# A Minibinder at the Strand Edge of YbeY

A tyrosine stands on one helix of the enterobacterial endoribonuclease YbeY, beside an arginine and near the open edge of a β-sheet. A 63-residue minibinder was designed against this site. All structures and binding effects described here were computed, and only experiment could confirm them.

Target sequence: MGQLILNLQIACKNTINLPKESAFYRWISATFHIINPCYKHNEITIRLVEKEESLYLNKTYRGINKATNILSFLLKIPINIDTLLLGDLIICRDILEQEAKEQNKKSEEHWAHIVIHGTLHLLGYNHINNIEAQIMEELETKILVDLNYRDPYFIDKDKL

Starting binder: MKLTEETKKKRIEYAIQKRIELKARQDVKSIKMKDGYLYIETEDGIEVYDNSDFGLEVYDYND

Here is the predicted structure of the unmutated complex.
């Protein structure tokens, strides 16, 4: 397991109650601890954006004309260095926090879940089919529980 | 997923820009694309990559 370099870019106007950089580092490091011992160098940029930039990026790079909570940009660069992971997580805090409110989740729990989810995409996980989705959800749950967050499955989604 | 040619171009441009930024911390002298190949000149020589192994994948939460 290599070292994590985290670059946090705050490009949204309202910075009140944003997670601290140490929280992002903790969530991503926990994910790397569970998932990927083989990368020697890990560099991730987290960019916090307004809805307008989220929409622009989603339209430009996925062809979808809407803002979204997170976009994961996995860089596939076959360079002749030891194992290297480079990726960007583009997060619209307004959408993420609206989702937390609508789902009756604590803001920190939803931030952790979304960041871990995006990090798993950068590590090559997808949920295109039911098997991949189950694997990814189980990993998310394991990582969240290791960080002392609630297990989404054992809290019983019917009670939320 | 079937991407438009414009989206494919934008993804490649993004990856090239990030490669330039990464190599600015190293000894990259030039980066060029020609006929579906990426050429990166360094102090140690020229690295050549197939476009199929170079680029950007983009996911939202539901992908």
């Amino acid at each position: 397991m290599g070292q994590l370099i985290l670059n946090l870019q705050i490009a949204c106007k309202n910075t009140i109650n944003l997670p601290k950089e140490s929280a992002f580092y903790r969530w991503i490091s926990a994910t790397f601890h569970i998932i990927n011992p083989c990368y020697k160098h890990n560099e991730i940029t987290i960019r916090l954006v307004e809805k307008e930039e989220s929409l622009y990026l989603n339209k430009t790079y996925r062809g979808i004309n809407k803002a979204t909570n997170i976009l994961s940009f996995l860089l596939k660069i076959p360079i002749n260095i030891d194992t290297l992971l480079l990726g960007d997580l583009i997060i619209c805090r307004d959408i993420l926090e609206q989702e937390a409110k609508e789902q009756n989740k604590k803001s920190e729990e939803h931030w952790a879940h979304i960041v871990i989810h995006g990090t798993l995409h950068l590590l090559g996980y997808n949920h295109i089919n039911n098997i991949e989705a189950q694997i990814m959800e189980e990993l998310e749950t394991k990582i969240l529980v290791d960080l002392n967050y609630r297990d989404p499955y054992f809290i019983d989604k019917d009670k939320l | 997923m079937k991407l438009t040619e414009e989206t494919k171009k934008k993804r490649i441009e993004y990856a090239i820009q990030k490669r330039i930024e990464l190599k600015a911390r190293q000894d990259v002298k030039s980066i060029k694309m020609k006929d579906g190949y990426l050429y990166i000149e360094t102090e140690d020589g020229i690295e050549v990559y197939d476009n199929s192994d170079f680029g950007l994948e983009v996911y939202d939460y539901n992908d």

That tyrosine, target Tyr61, lay against the binder's first helix. The binder's fourth strand paired with the target's edge at Ser72, Leu74 and Lys76, while binder Asp60 and Asp63 formed salt bridges with target Arg62. Each mutant was compared with the incumbent, the best design up to that point.

## The acids beside target Arg62

The swap D60T was examined first. It greatly diminished predicted binding. Binder Asp60, on the fourth strand, had paired with Arg62, and the threonine mutant found no reliable placement. Losing the negative charge was a likely cause.

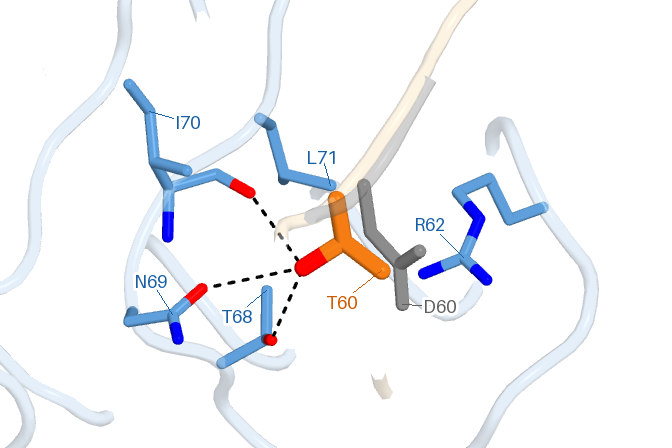
D60T near target Arg62 and Thr68, with the old side chain gray, the new one orange and target residues blue. These views use one predicted model apiece and draw its polar contacts as dashes; the text goes by what most predictions agree on, which may be fewer bonds.

Carrying D60N/D63E, the binder was predicted to attach far less firmly, and its position became uncertain. Asparagine kept aspartate's shape without its charge, while glutamate lengthened the loop acid at 63. Either could have disturbed the pairing with Arg62.

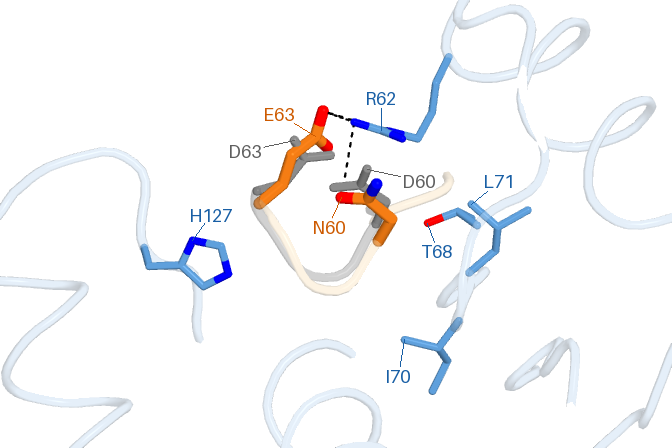
D60N/D63E with target Arg62, Thr68 and His127.

## The helix flank and the paired strand

The binder bearing L22Y/K32E outperformed the incumbent in prediction and replaced it. On the first helix, Leu22 had made no steady contact, whereas the larger tyrosine reached target Ile79. Position 32, on the first strand, stayed clear of the target. Contacts with target Pro78 and the Lys76 backbone were lost, and neither swap could be credited alone.

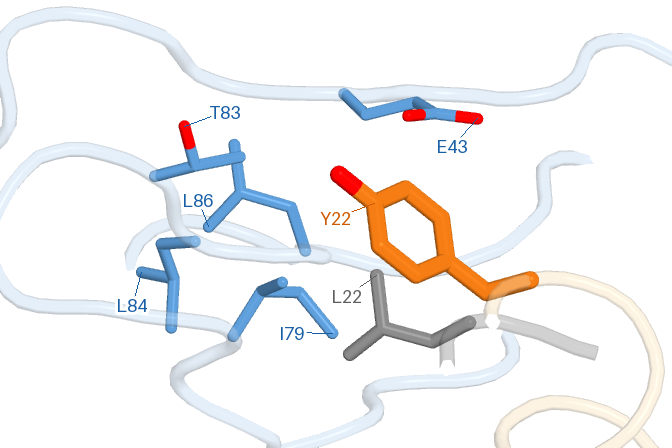
L22Y near target Glu43, Ile79 and Thr83.

Y59F came next. It enhanced predicted binding and was carried forward. Phenylalanine kept the backbone hydrogen bond to target Ser72 and the packing on Leu74 and His121, and also lay against Ser72 and Asn126. The ring apparently fitted better without a hydroxyl to accommodate. Elsewhere, binder Tyr22 moved from target Ile79 to Leu85.

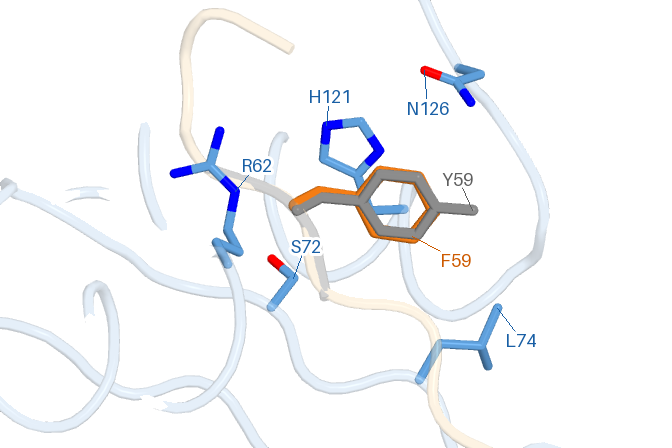
Y59F among target Ser72, Leu74, His121 and Asn126.

With T7V/D35G, attachment was expected to be much weaker, and no dependable complex emerged. Binder Thr7 had rested on target Tyr61, while Asp35 sat in a loop without steady target contact. Glycine might have loosened the fold, but the contacts offered no explanation.

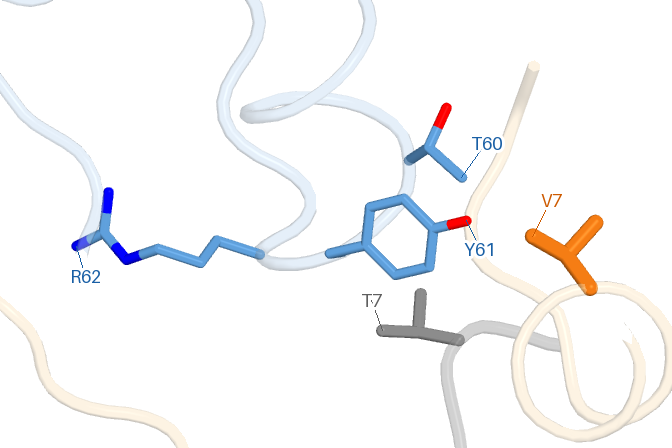
T7V, laid onto the earlier design's pose, beside target Thr60, Tyr61 and Arg62.

The F59Y/D60K mutant fell far below the incumbent in the calculations. The restored tyrosine lost the ring's extra packing, and Lys60 still touched target Arg62 but could form no salt bridge. The binder shifted, plausibly because like charges now met.

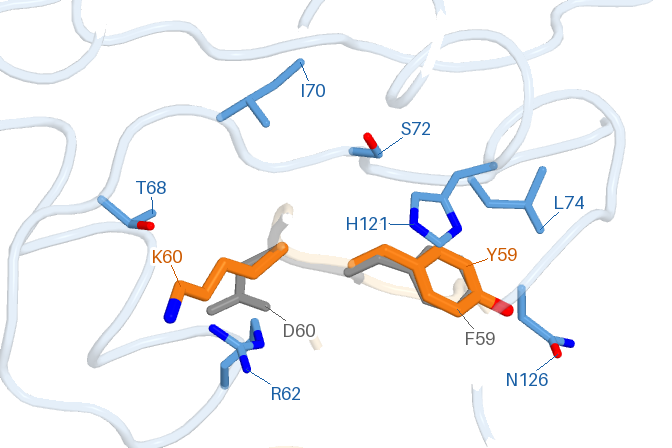
F59Y/D60K with target Arg62, Ser72, Leu74 and His121.

K23A/F59Y was then examined. Predicted binding dropped sharply, leaving no trustworthy arrangement. Binder Lys23 had made no steady target contact, and earlier designs had docked with Tyr59, so the size of the loss was unexplained.

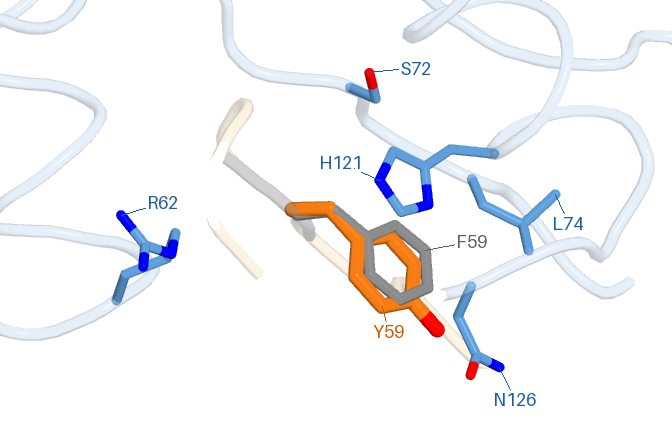
F59Y near target Ser72, Leu74, His121 and Asn126.

Carrying D53K/F59V, the binder was modelled as holding far less firmly and could not be placed with confidence. Loop residue Asp53 had touched target Pro78. Valine was probably too short to replace the ring against Leu74 and His121, although the charge reversal may have contributed.

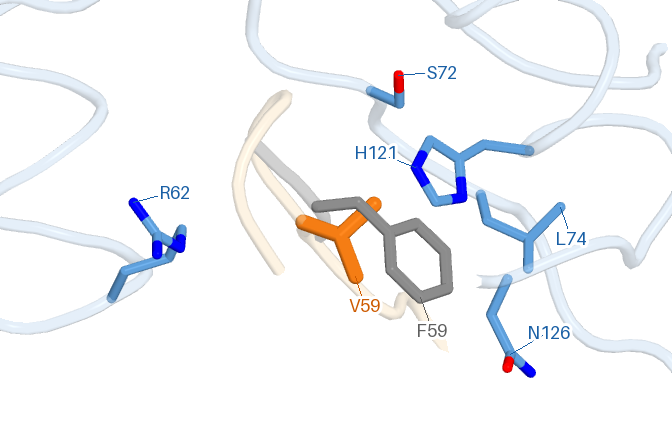
F59V facing target Ser72, Leu74 and His121.

The binder bearing V58Y underperformed the incumbent by a wide predicted margin. Val58 had fitted against target Arg62 and Phe73, and with tyrosine the docking became uncertain. The space seemed too tight for an aromatic ring.

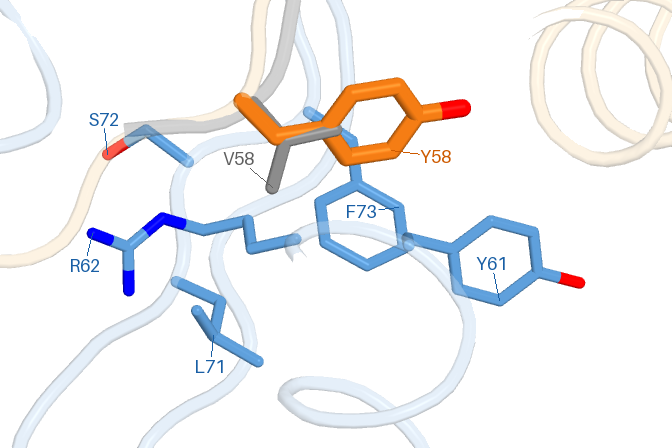
V58Y among target Tyr61, Arg62, Leu71 and Phe73.

The next swaps were K10R/E57R. Computed binding was greatly diminished, with no convincing pose. Binder Lys10 had lain on target Thr60 and Tyr61, and Glu57 had formed a salt bridge with Lys76. Arginine at 57 may have been repelled by that lysine, though its effect was not isolated.

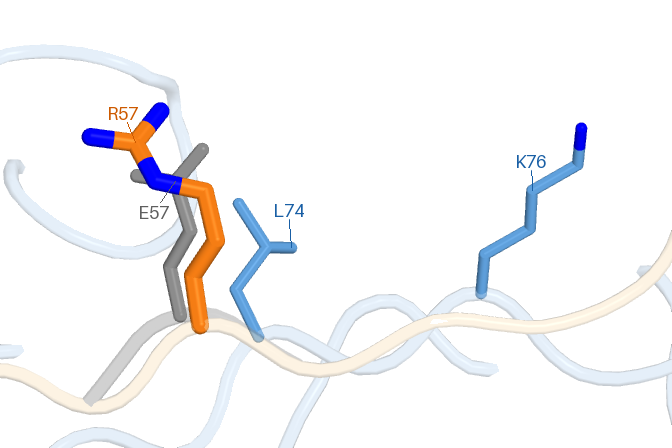
E57R beside target Leu74 and Lys76.

With Y49E/L56Q, the binder was expected to attach much more loosely and found no settled position. Tyr49, on its third strand, had touched target Ile81, and Leu56 had covered Phe73 and Leu75. Both swaps brought polar groups to hydrophobic surface, presumably at a cost in shed water.

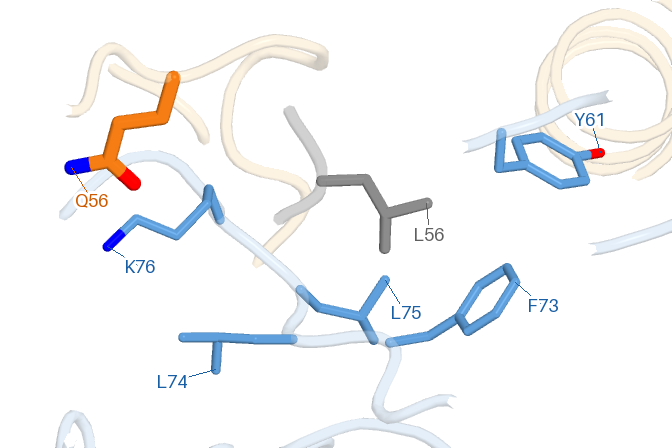
L56Q, laid onto the earlier design's pose, near target Phe73 and Leu75.

## Along the binder's first helix

The K10A mutant underperformed the incumbent in prediction. Alanine still touched target Tyr61 but could not reach Thr60, and binder Asp63 lost a backbone hydrogen bond to target His127. Lysine's long chain seemed useful in this background.

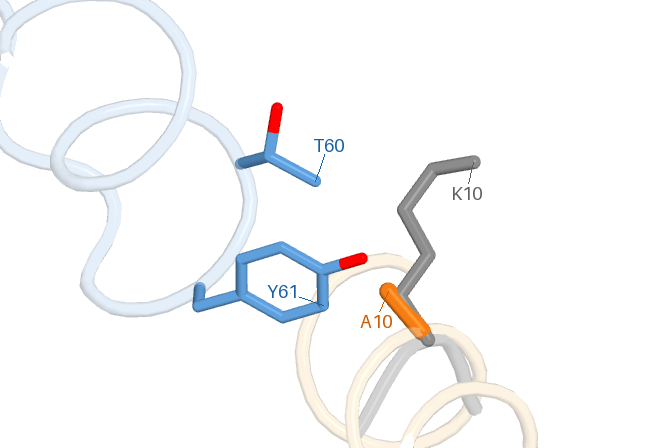
K10A beside target Thr60 and Tyr61.

R25Y/D60E was examined next. It reduced predicted binding. Tyr25 gave up arginine's salt bridge to target Glu43 and found no steady replacement. Glu60 kept the bridge to Arg62 and added a hydrogen bond to Thr68, which pointed to position 25 as the likelier source of the loss.

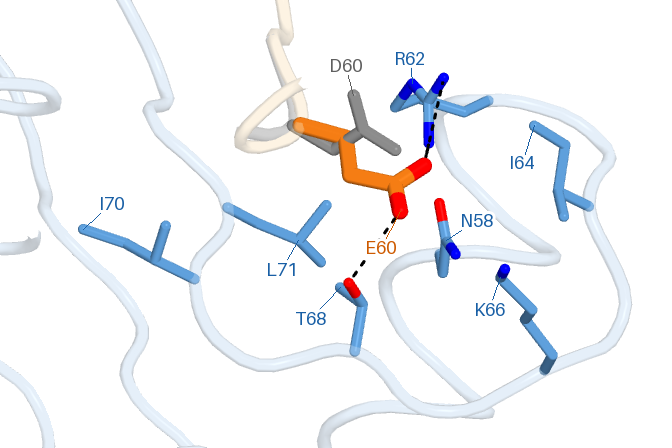
D60E near target Arg62 and Thr68.

Carrying K18H/D53Y, the binder was predicted to attach far less firmly. His18 still touched target Leu75, but offered Asp88 only a hydrogen bond in place of lysine's salt bridge. Tyr53 merely grazed the target, and binder Phe54 lost contact with Pro78. Either swap could have been responsible.

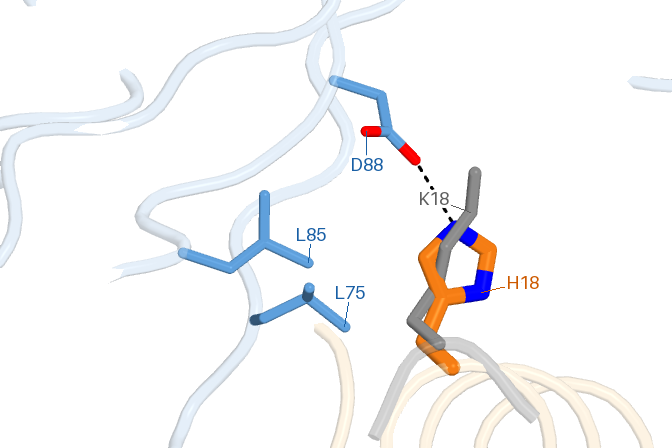
K18H with target Leu75, Leu85 and Asp88.

The binder bearing R11Q/R19F surpassed the incumbent in the calculations and took its place. Gln11 kept arginine's hydrogen bond to the backbone of target Tyr61, though not its packing. Arg19 had touched target Ile81, whereas Phe19 settled on Ile77 and Pro78, a nonpolar patch suited to a ring. Binder Val58 also gained target Leu71, and Asp60 a hydrogen bond to Thr68. The credit belonged to the pair.

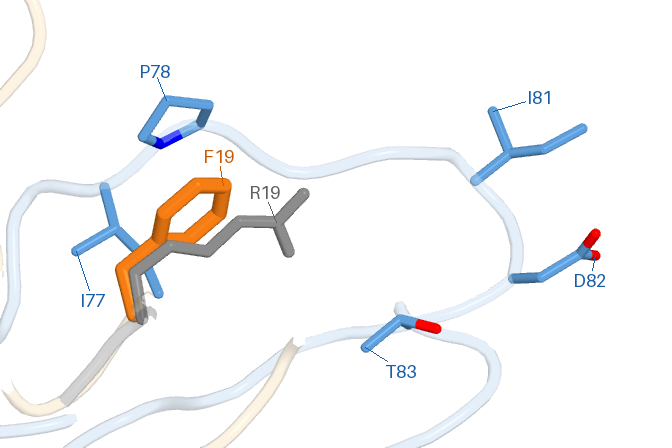
R19F near target Ile77, Pro78 and Ile81.

## Around target Lys76 and Tyr61

F19L/E57L followed. It diminished predicted binding. Leu19 kept target Ile77 but lost Pro78, and Leu57 kept Leu74 but lost Lys76. Binder Tyr49 and Phe54 also left Pro78, and the backbone bond from Gly55 to Lys76 disappeared, suggesting that this end of the interface had loosened.

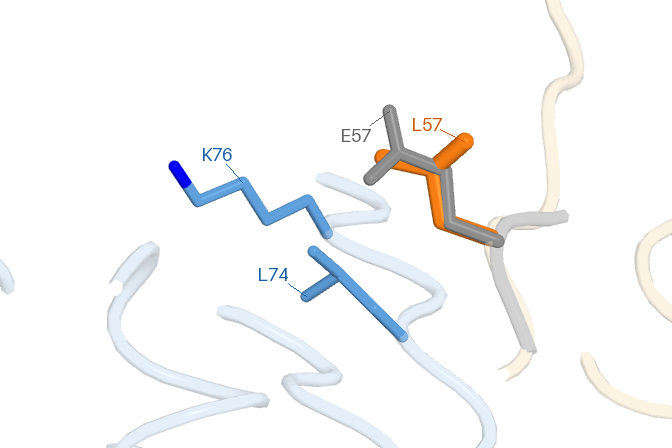
E57L beside target Leu74 and Lys76.

With T7V/G55A, the binder was expected to attach about as firmly as the incumbent, which was retained. Val7 added target Arg62 to threonine's contact with Tyr61, and Ala55 touched Lys76 while preserving the backbone bond. Valine's acceptance here cast suspicion on D35G in the earlier pairing, although the background differed.

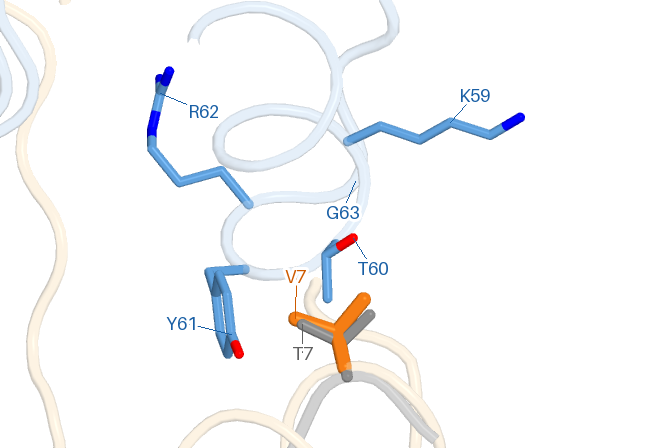
T7V near target Thr60, Tyr61 and Arg62.

The binder bearing K10A, now in the Gln11/Phe19 background, performed like the incumbent in prediction and was not adopted. Alanine again kept target Tyr61 and lost Thr60, but no other contact went with it. The lysine's value apparently depended on context.

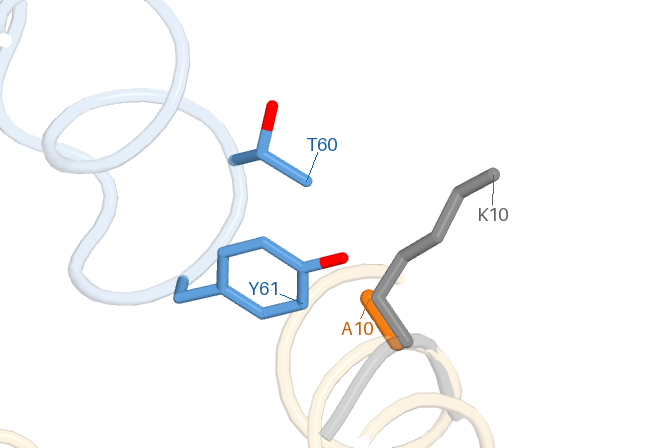
K10A next to target Thr60 and Tyr61.

K29I/G55A was also examined. Predicted binding was essentially unaffected, and the incumbent stayed. Position 29, on the first strand, made no steady target contact with either side chain. Ala55 again touched target Lys76, while binder Glu57 ceased to, perhaps an even trade.

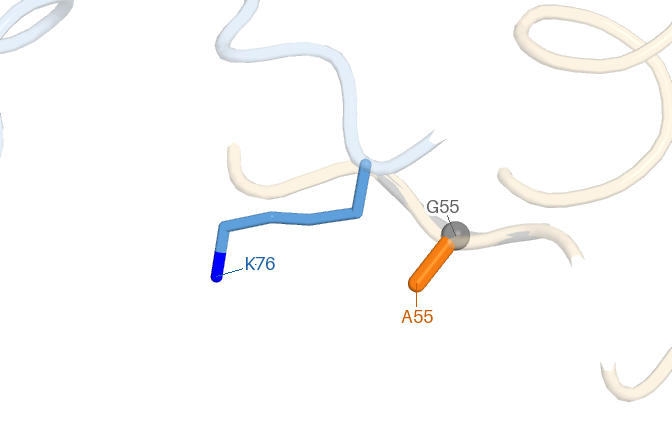
G55A beside target Lys76.

## The whole interface

The best design carried R11Q/R19F/L22Y/K32E/Y59F. It was predicted to bind far better than the starting binder, with a confidently modelled interface.

Final binder: MKLTEETKKKQIEYAIQKFIEYKARQDVKSIEMKDGYLYIETEDGIEVYDNSDFGLEVFDYND

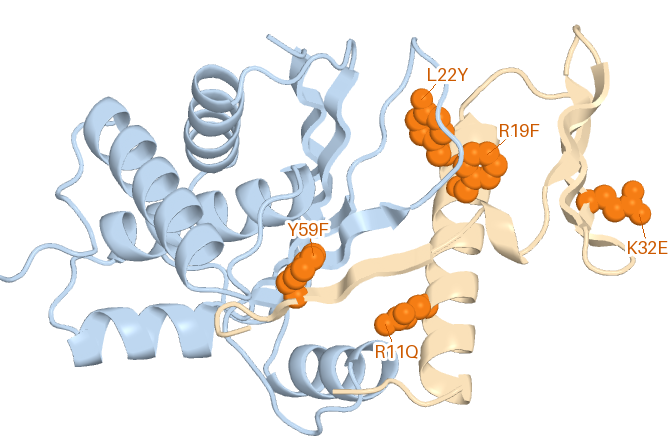
The final complex, with the target pale blue, the binder pale orange and side chains that differ from the start as orange spheres.

The predictions favored a binder strand paired with target Ser72, Leu74 and Lys76, bearing a leucine at 56 over Phe73, a compact valine at 58 and a phenylalanine at 59 against Leu74 and His121. They favored complementary charges around it: binder Asp60 and Asp63 at target Arg62, Glu57 near Lys76, Lys18 at Asp88 and Arg25 at Glu43. On the helix, the preferred design placed aromatic rings at 19, over target Ile77 and Pro78, and at 22, over Thr83 and Leu85. Binder Tyr14 lay against target Tyr61 and Phe73, and binder Tyr61 against target Ile114 and His117, though neither was varied.

Positions 7, 10 and 55 tolerated small side chains in the final background. Single swaps argued against bulk at 58, a hydroxyl on the ring at 59 and threonine in place of the acid at 60. Paired swaps, less conclusively, argued against polar replacements at 49 and 56, positive charge facing target Arg62 or Lys76, and giving up the salt bridges from the helix.